Interviewer: How does a small helical protein cover a patch of hydrophobic strands while also satisfying the histidines and charged side chains in and around it? That is the problem posed by the EIIA type-1 domain of the glucose-specific PTS system EIIBCA component from Corynebacterium glutamicum.

The target sequence is: DPIFAAGKLGPGIAIEPTGNTVVAPADATVILVQKSGHAVALRLESGVELLIHIGLDTVQLGGEGFKVHVERKQQVKAGDPLITFDPEFIRSKNLPLITPVVVSN

The starting minibinder, 79 residues long, is: DEIGFVIRFGKRALKIANEQNSRFALYMLNAVFDFLSFFLEEFMIKGEDEYDENDKYEAYRTKRRVRKKYRRYRRRYGQ

Structure prediction before any mutation:
Amino acid sequence: DPIFAAGKLGPGIAIEPTGNTVVAPADATVILVQKSGHAVALRLESGVELLIHIGLDTVQLGGEGFKVHVERKQQVKAGDPLITFDPEFIRSKNLPLITPVVVSN
Amino acid sequence: DEIGFVIRFGKRALKIANEQNSRFALYMLNAVFDFLSFFLEEFMIKGEDEYDENDKYEAYRTKRRVRKKYRRYRRRYGQ
């Protein structure tokens, strides 16, 4: 997700993924990871707070189709993998992959 | 702390949803409602005594408001 200058994104953006792995957009601390692995919240080195949520209603998959590479309190660098997902599987469940990236501050 | 983090996401989502009438607002409400639900139902229960009672009240109130707005948006956009 290459376009995170948070002050320039306003409340965030929604991205249709072209790949299968969400990476850290900048050096950051992992604040929370959704138990089903479909969402992650970060605090960037700049102080910007982000929520990245893969798809809509993907919590209902109960973790199927997601592989989490990080845990709460982990320090990550720009480009480090956070979550790998299976786009074909998720789409087979009739769920959109549009991925909101929400800025809280 | 994490409770302040999720409250801020909730309040931000409500503000944007009140200011915009957009599919982005729908997507944001979906994401934020899911995250507030996770925090309150799964994460916070394990450490309930660690958080101020006013913060806990505000987090639940914010979740209710986000849920209501999300349901309204979902009906409008067919989600």

Designer: Every structure and binding outcome here is a computer prediction, with no measurement behind it. The binder engages mainly through its first two helices. Its Phe5, Phe9, Met28 and Phe35 lie against the target's strands, while its Asp34 hydrogen-bonds to target Gln34, His38 and His53. Each round mutates the best design so far and is judged against it.

Interviewer: The first round is V32F, in helix 2. Is it a gain-of-affinity mutation?

Designer: No, predicted affinity falls sharply. Binder Val32 only grazes target Leu51 and Val102. Phenylalanine presses against both, but binder Phe9 loses contact with target Glu49, Leu50 and Val102. The ring probably crowds its neighbors, and valine stays.

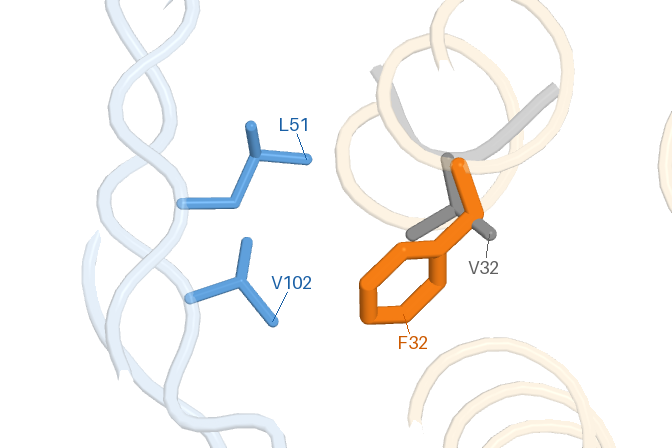
V32F beside target Leu51 and Val102, with the old side chain gray, the new one orange and target residues blue. Each close-up shows one of several predicted models, with close polar atoms joined by dashes; some don't hold up in repeat predictions, and the text doesn't count them.

Interviewer: If the F38W variant were made, would it lose grip on the target?

Designer: No, its predicted grip tightens. In helix 2, Phe38 rests on target Val33, Gln34 and Lys35. Tryptophan keeps those contacts and reaches target Leu32, so its broader ring plausibly buries more hydrophobic surface. F38W is carried forward.

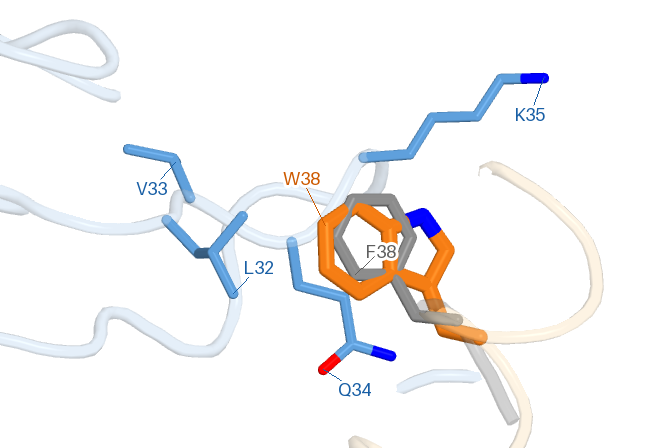
F38W with target Leu32, Val33, Gln34 and Lys35.

Interviewer: I only have budget for variants expected to improve binding. Does F24L with W38N qualify?

Designer: It doesn't; predicted binding drops steeply. In helix 2, leucine keeps Phe24's contact with target Ile13 but lets go of Pro11 and Gly12. Binder Asn38 hydrogen-bonds to target Gln34 but gives up the rest of tryptophan's footprint. Both mutations shrink the covered surface, so either could be responsible.

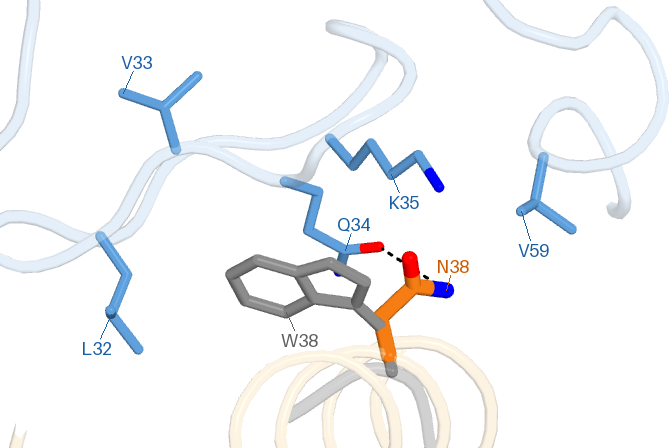
W38N with target Leu32, Val33, Gln34 and Lys35.

Interviewer: Does F9I, in helix 1, confer improved recognition of the target?

Designer: Yes, modelled recognition improves. Isoleucine retains target Leu51 and Ser104 while surrendering Glu49, Leu50 and Val102. Meanwhile binder Phe5, a helical turn away, gains target Leu50, Leu51 and Ser104. The smaller side chain may let that neighboring ring settle in. F9I joins F38W in the best design so far.

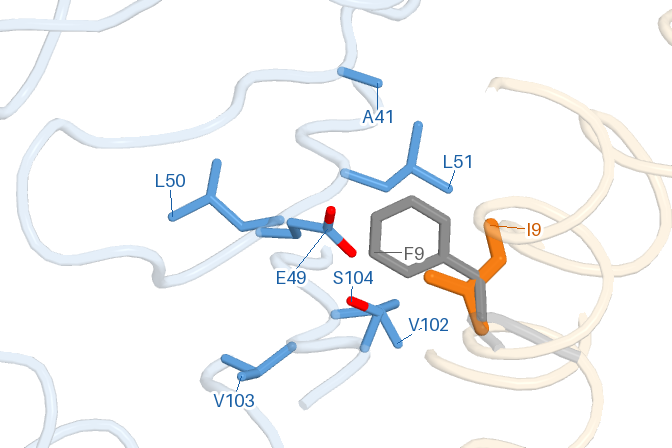
F9I with target Glu49, Leu51, Val102 and Ser104.

Interviewer: Is N30Q expected to raise affinity?

Designer: No, it lowers predicted affinity. Both amides, projecting from helix 2, touch target Leu56 and hydrogen-bond to Asp57. Glutamine's extra methylene may make that bond harder to hold comfortably, though these unchanged contacts don't establish the cause.

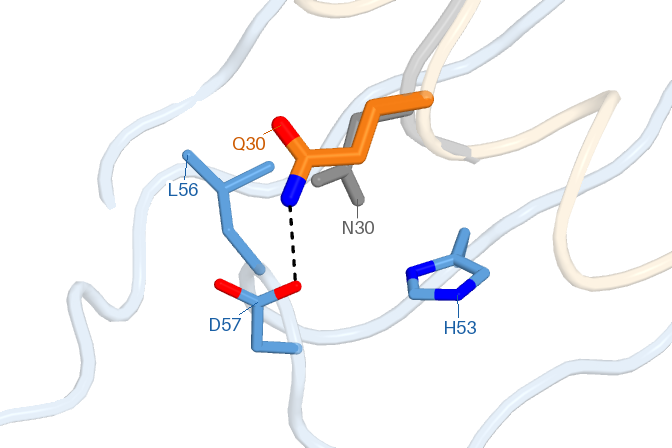
N30Q with target His53, Leu56 and Asp57.

Interviewer: Would F43E loosen the binder's grip?

Designer: No, the computed grip stays about the same. This helix 2 position trades hydrophobic contact with target Leu32 for a salt bridge to target Arg72, while binder Glu2 loses its own bridge to that arginine. The gain and losses may cancel, and Phe43 stays.

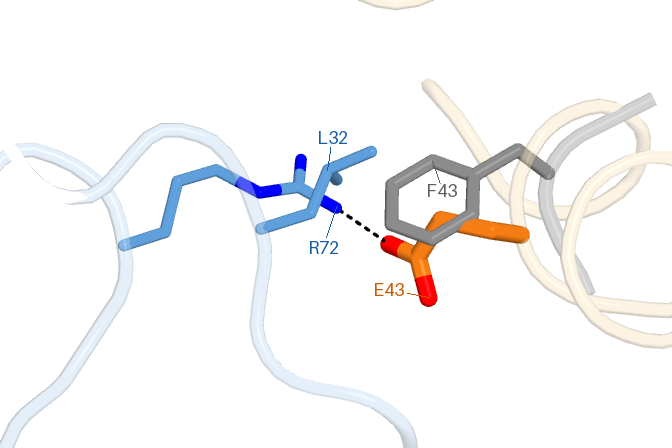
F43E with target Leu32 and Arg72.

Interviewer: Does R12M with N30Q earn a place in my budget?

Designer: It doesn't; predicted binding goes down. In helix 1, Arg12 touches target Pro11 and Val102 and hydrogen-bonds to the Val103 backbone. Methionine lies against target Pro11 and Ser104 without that bond. Binder Gln30 keeps asparagine's partners, but it is unfavorable alone, so methionine need not be to blame.

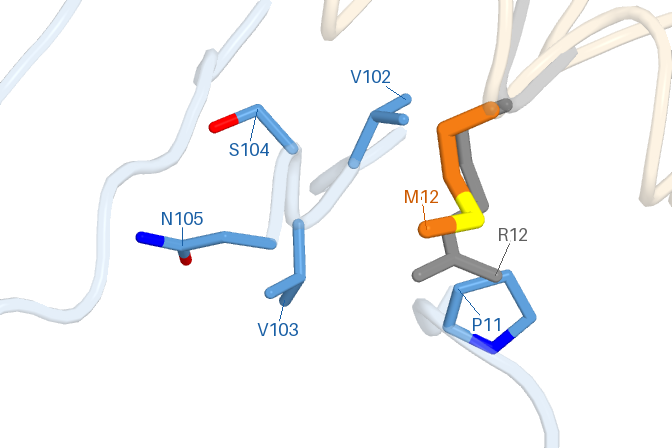
R12M with target Pro11, Val102, Val103 and Ser104.

Interviewer: Does N30E help the binder recognize the target?

Designer: No, predicted recognition worsens. Glutamate still touches target Leu56 and hydrogen-bonds to the backbone of Asp57, but brings a negative charge near that aspartate. Repulsion may contribute. Since neutral glutamine also does worse, added length is the shared suspect.

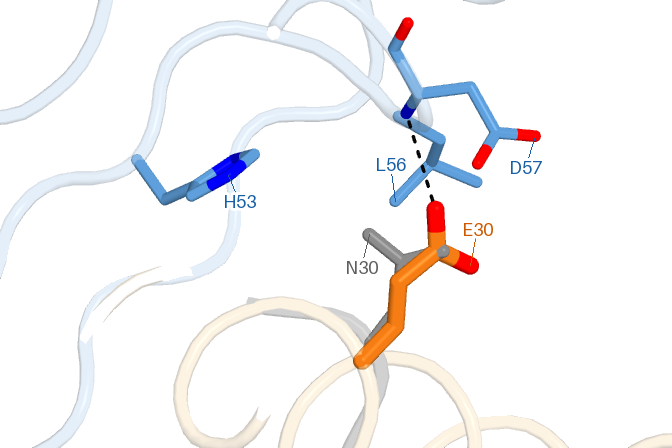
N30E with target His53, Leu56 and Asp57.

Interviewer: Do R8N and Y27T together bring a gain in affinity?

Designer: No, computed affinity is essentially unchanged. In helix 1, asparagine keeps Arg8's contact with target Ser104 but loses the salt bridge to Glu49. In helix 2, threonine keeps Tyr27's contact with target Leu56 and exchanges Ile98 for Pro100. Each may be harmless, or one may offset the other. Neither is kept.

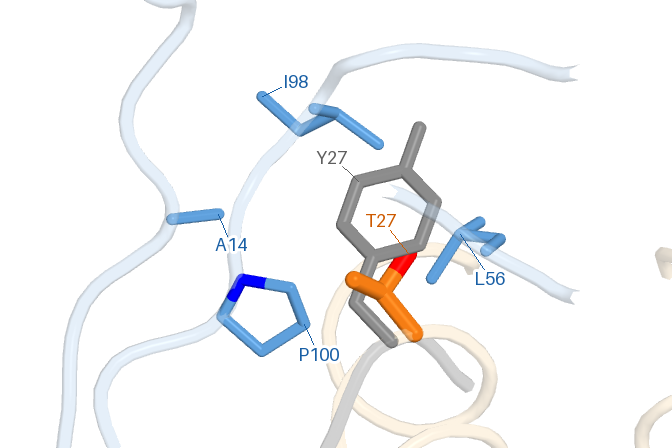
Y27T with target Ala14, Leu56, Ile98 and Pro100.

Interviewer: If the V32Y variant were made, would its hold weaken?

Designer: Yes, its predicted hold loosens greatly. Binder Val32 now sits against target Val102, whereas tyrosine loses that contact and only brushes Leu51. With phenylalanine also faring badly, this position seems too cramped for an aromatic ring.

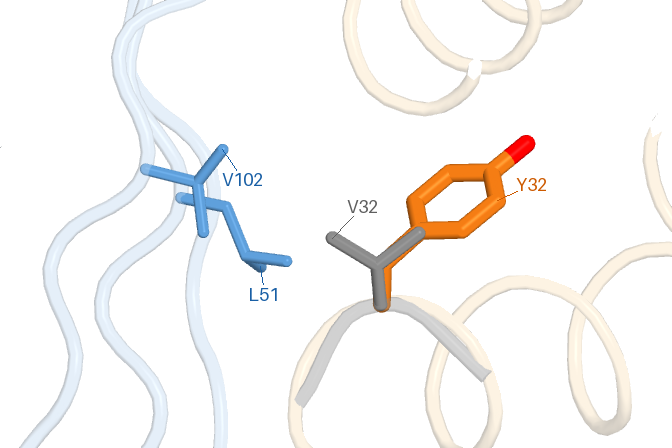
V32Y with target Leu51 and Val102.

Interviewer: Would R12Q with K68R qualify for my budget?

Designer: It wouldn't; predicted binding is flat. Glutamine reproduces Arg12's contacts with target Pro11 and Val102 and its bond to the Val103 backbone, suggesting that the charge is dispensable. Binder position 68, in helix 3, makes no lasting target contact with either side chain.

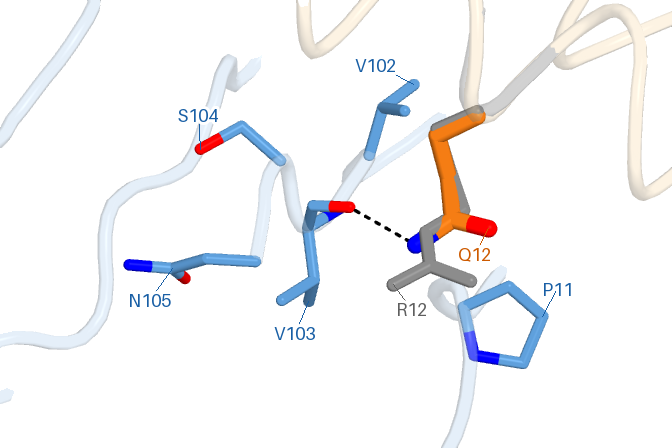
R12Q with target Pro11, Val102 and Val103.

Interviewer: Does M28A with N30E confer better recognition?

Designer: No, modelled recognition declines. Met28, in helix 2, covers target Pro100 and Val102, while alanine scarcely reaches Val102. Binder Glu30 again puts its charge near target Asp57. Because N30E is unfavorable alone, the cost of trimming methionine remains uncertain.

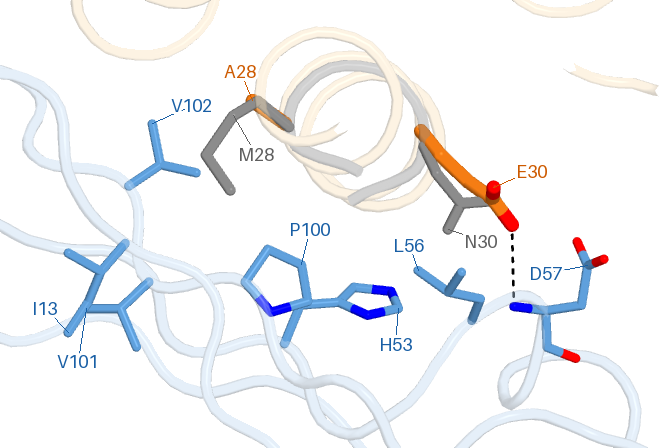
M28A and N30E with target Leu56, Asp57, Pro100 and Val102.

Interviewer: Is R8Y a gain-of-affinity mutation?

Designer: No, it greatly reduces predicted affinity. Tyrosine loses the salt bridge to target Glu49 and only skims Ser104. Yet the variant containing R8N loses that bridge without a net penalty. The bulky ring may be the larger problem, since binder Arg12 also leaves target Pro11, and binder Met28 leaves target Pro100.

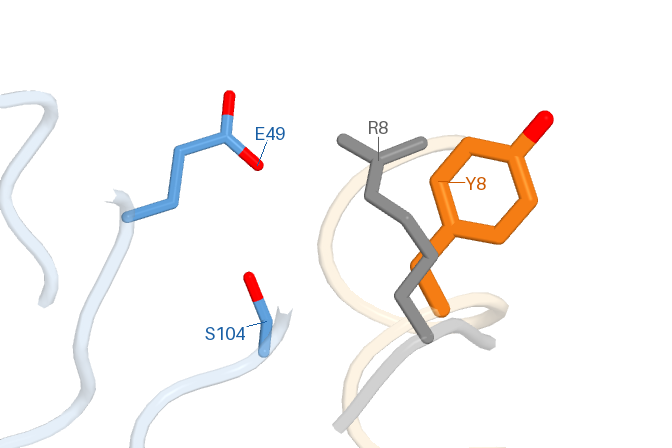
R8Y with target Glu49 and Ser104.

Interviewer: Would V6L cost the binder any grip?

Designer: Yes, its predicted grip loosens slightly. Valine and leucine at this helix 1 position both make only glancing contact with target Leu32. Binder Phe5 loses target Leu51, but other contacts form, leaving no clear explanation.

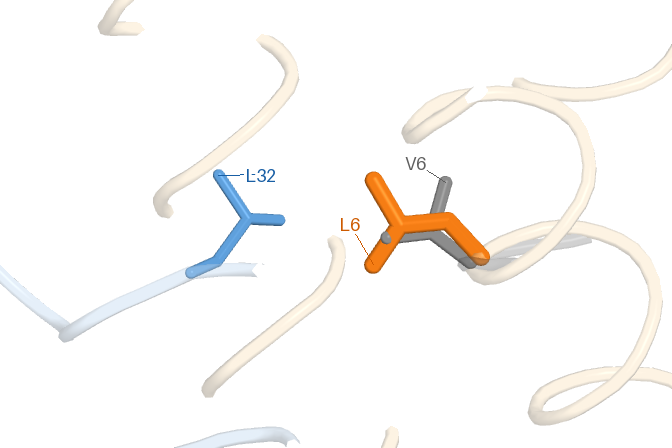
V6L with target Leu32.

Interviewer: Does V6Y meet my rule of funding only expected improvements?

Designer: It doesn't; computed binding is level. Tyrosine gives up valine's faint touch on target Leu32 and finds no stable partner. Binder Phe5 again loses target Leu51, so that loss alone is unlikely to explain leucine's result.

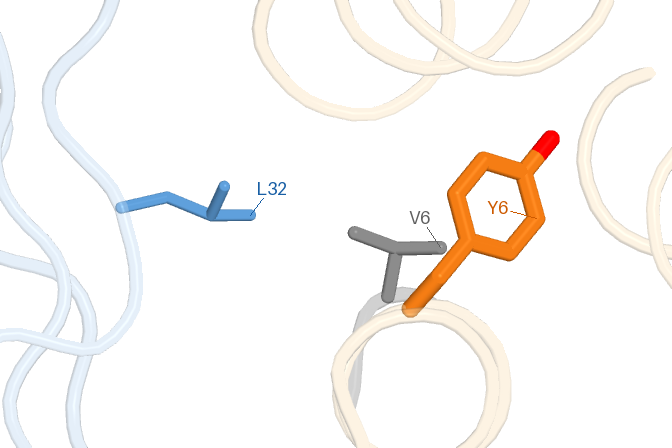
V6Y with target Leu32.

Interviewer: Do F5W and D34Y together improve recognition?

Designer: No, predicted recognition is far worse. Tryptophan keeps Phe5's contacts, adds target Leu32 and hydrogen-bonds to Glu49 and Ser104. In helix 2, tyrosine abandons Asp34's bonds to target Gln34, His38 and His53, bonding to Asp57 instead. Losing that compact polar network is a plausible cause, but neither mutation is tested alone.

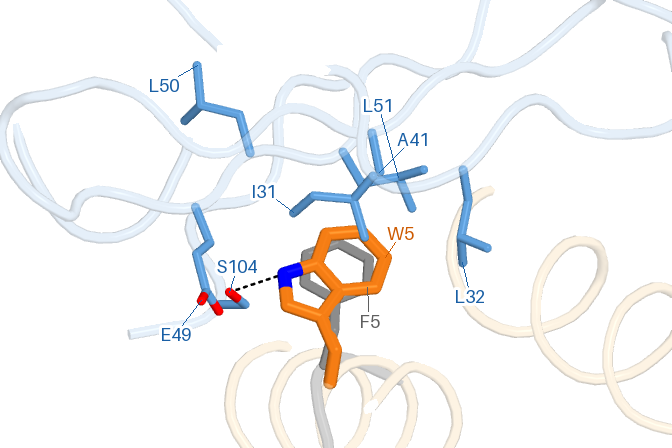
F5W with target Ile31, Leu32, Glu49 and Ser104.

Interviewer: Does R12M by itself bring an affinity gain?

Designer: No, predicted affinity is about the same. Methionine keeps target Pro11 and gains Asn105, while losing Val102 and the bond to the Val103 backbone. That bond appears expendable, which points to N30Q as the liability in the earlier pairing.

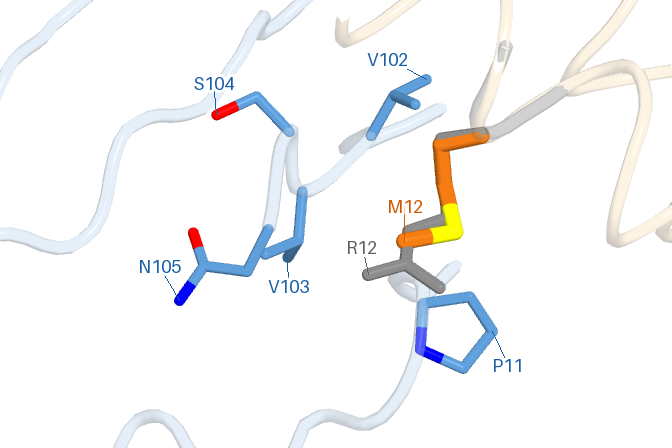
R12M with target Pro11, Val102, Val103 and Asn105.

Interviewer: If L26Y and F43E were combined, would the binder lose grip?

Designer: No, its predicted grip tightens slightly. In helix 2, Leu26 has no persistent target contact, and tyrosine just brushes target Leu56. Binder Glu43 again exchanges target Leu32 for a bridge to Arg72, but this time binder Glu2 keeps its bridge too. F43E alone is neutral, so the gain may come from tyrosine or from the combination. Both are carried forward.

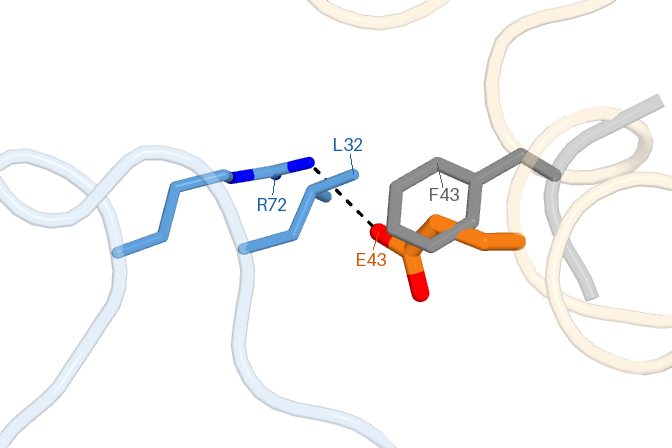
F43E with target Leu32 and Arg72.

Interviewer: On that new background, does R12M qualify for my budget?

Designer: It doesn't; predicted binding is flat. Methionine stays against target Pro11 and gives up the bond to the Val103 backbone, again at no evident cost. The binder keeps Arg12.

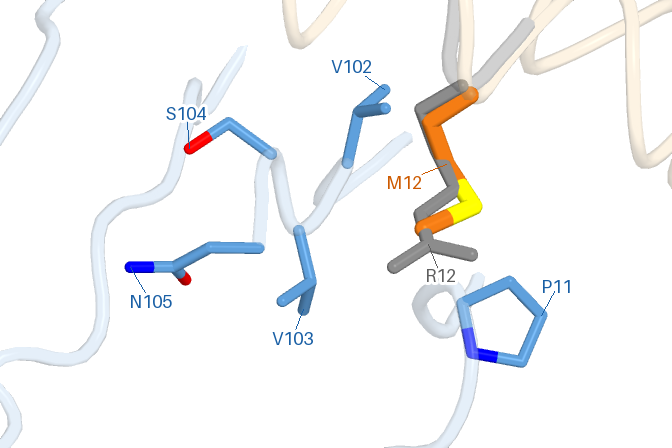
R12M with target Pro11, Val102 and Val103.

Interviewer: Which design comes out best overall?

Designer: The one carrying F9I, L26Y, F38W and F43E. It is predicted to bind far better than the start, and its interface is modelled with confidence.

Its sequence is: DEIGFVIRIGKRALKIANEQNSRFAYYMLNAVFDFLSWFLEEEMIKGEDEYDENDKYEAYRTKRRVRKKYRRYRRRYGQ

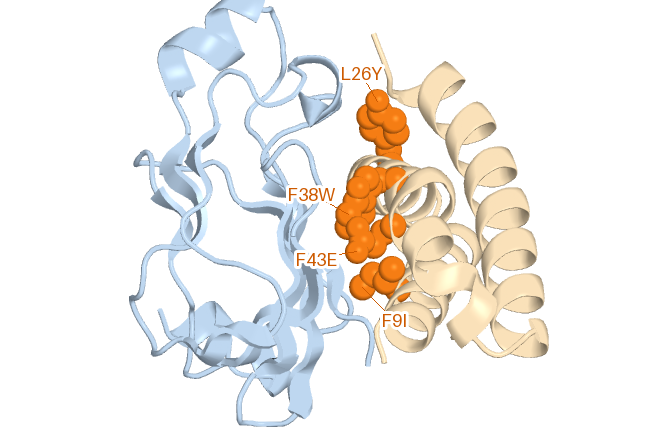
The final complex, with the target pale blue, the binder pale orange and the side chains of F9I, L26Y, F38W and F43E as orange spheres.

Interviewer: What does this target want from a binder?

Designer: The predictions favor hydrophobic side chains sized to their places. Binder Phe5, Ile9, Met28, Val32 and Phe35 cover the strands around target Leu51 and Val102. At binder positions 9 and 32, compact branched side chains outperform the aromatics tried, whereas position 38 favors a broad tryptophan spanning target Leu32 through Lys35.

They also favor short polar side chains beside that patch, with binder Asn30 meeting target Asp57 and binder Asp34 meeting target Gln34, His38 and His53, although the case for aspartate rests on a paired mutation. Binder Glu2 and Glu43 pair with target Arg72, and binder Arg8 with target Glu49, but a new salt bridge does not guarantee a predicted gain. Binder position 12 tolerates arginine, methionine and apparently glutamine.

In the binder, the predictions argue against aromatic rings at 32, tyrosine at 8, glutamine or glutamate at 30, shrinking 24 and 38 together, and enlarging 5 and 34 together.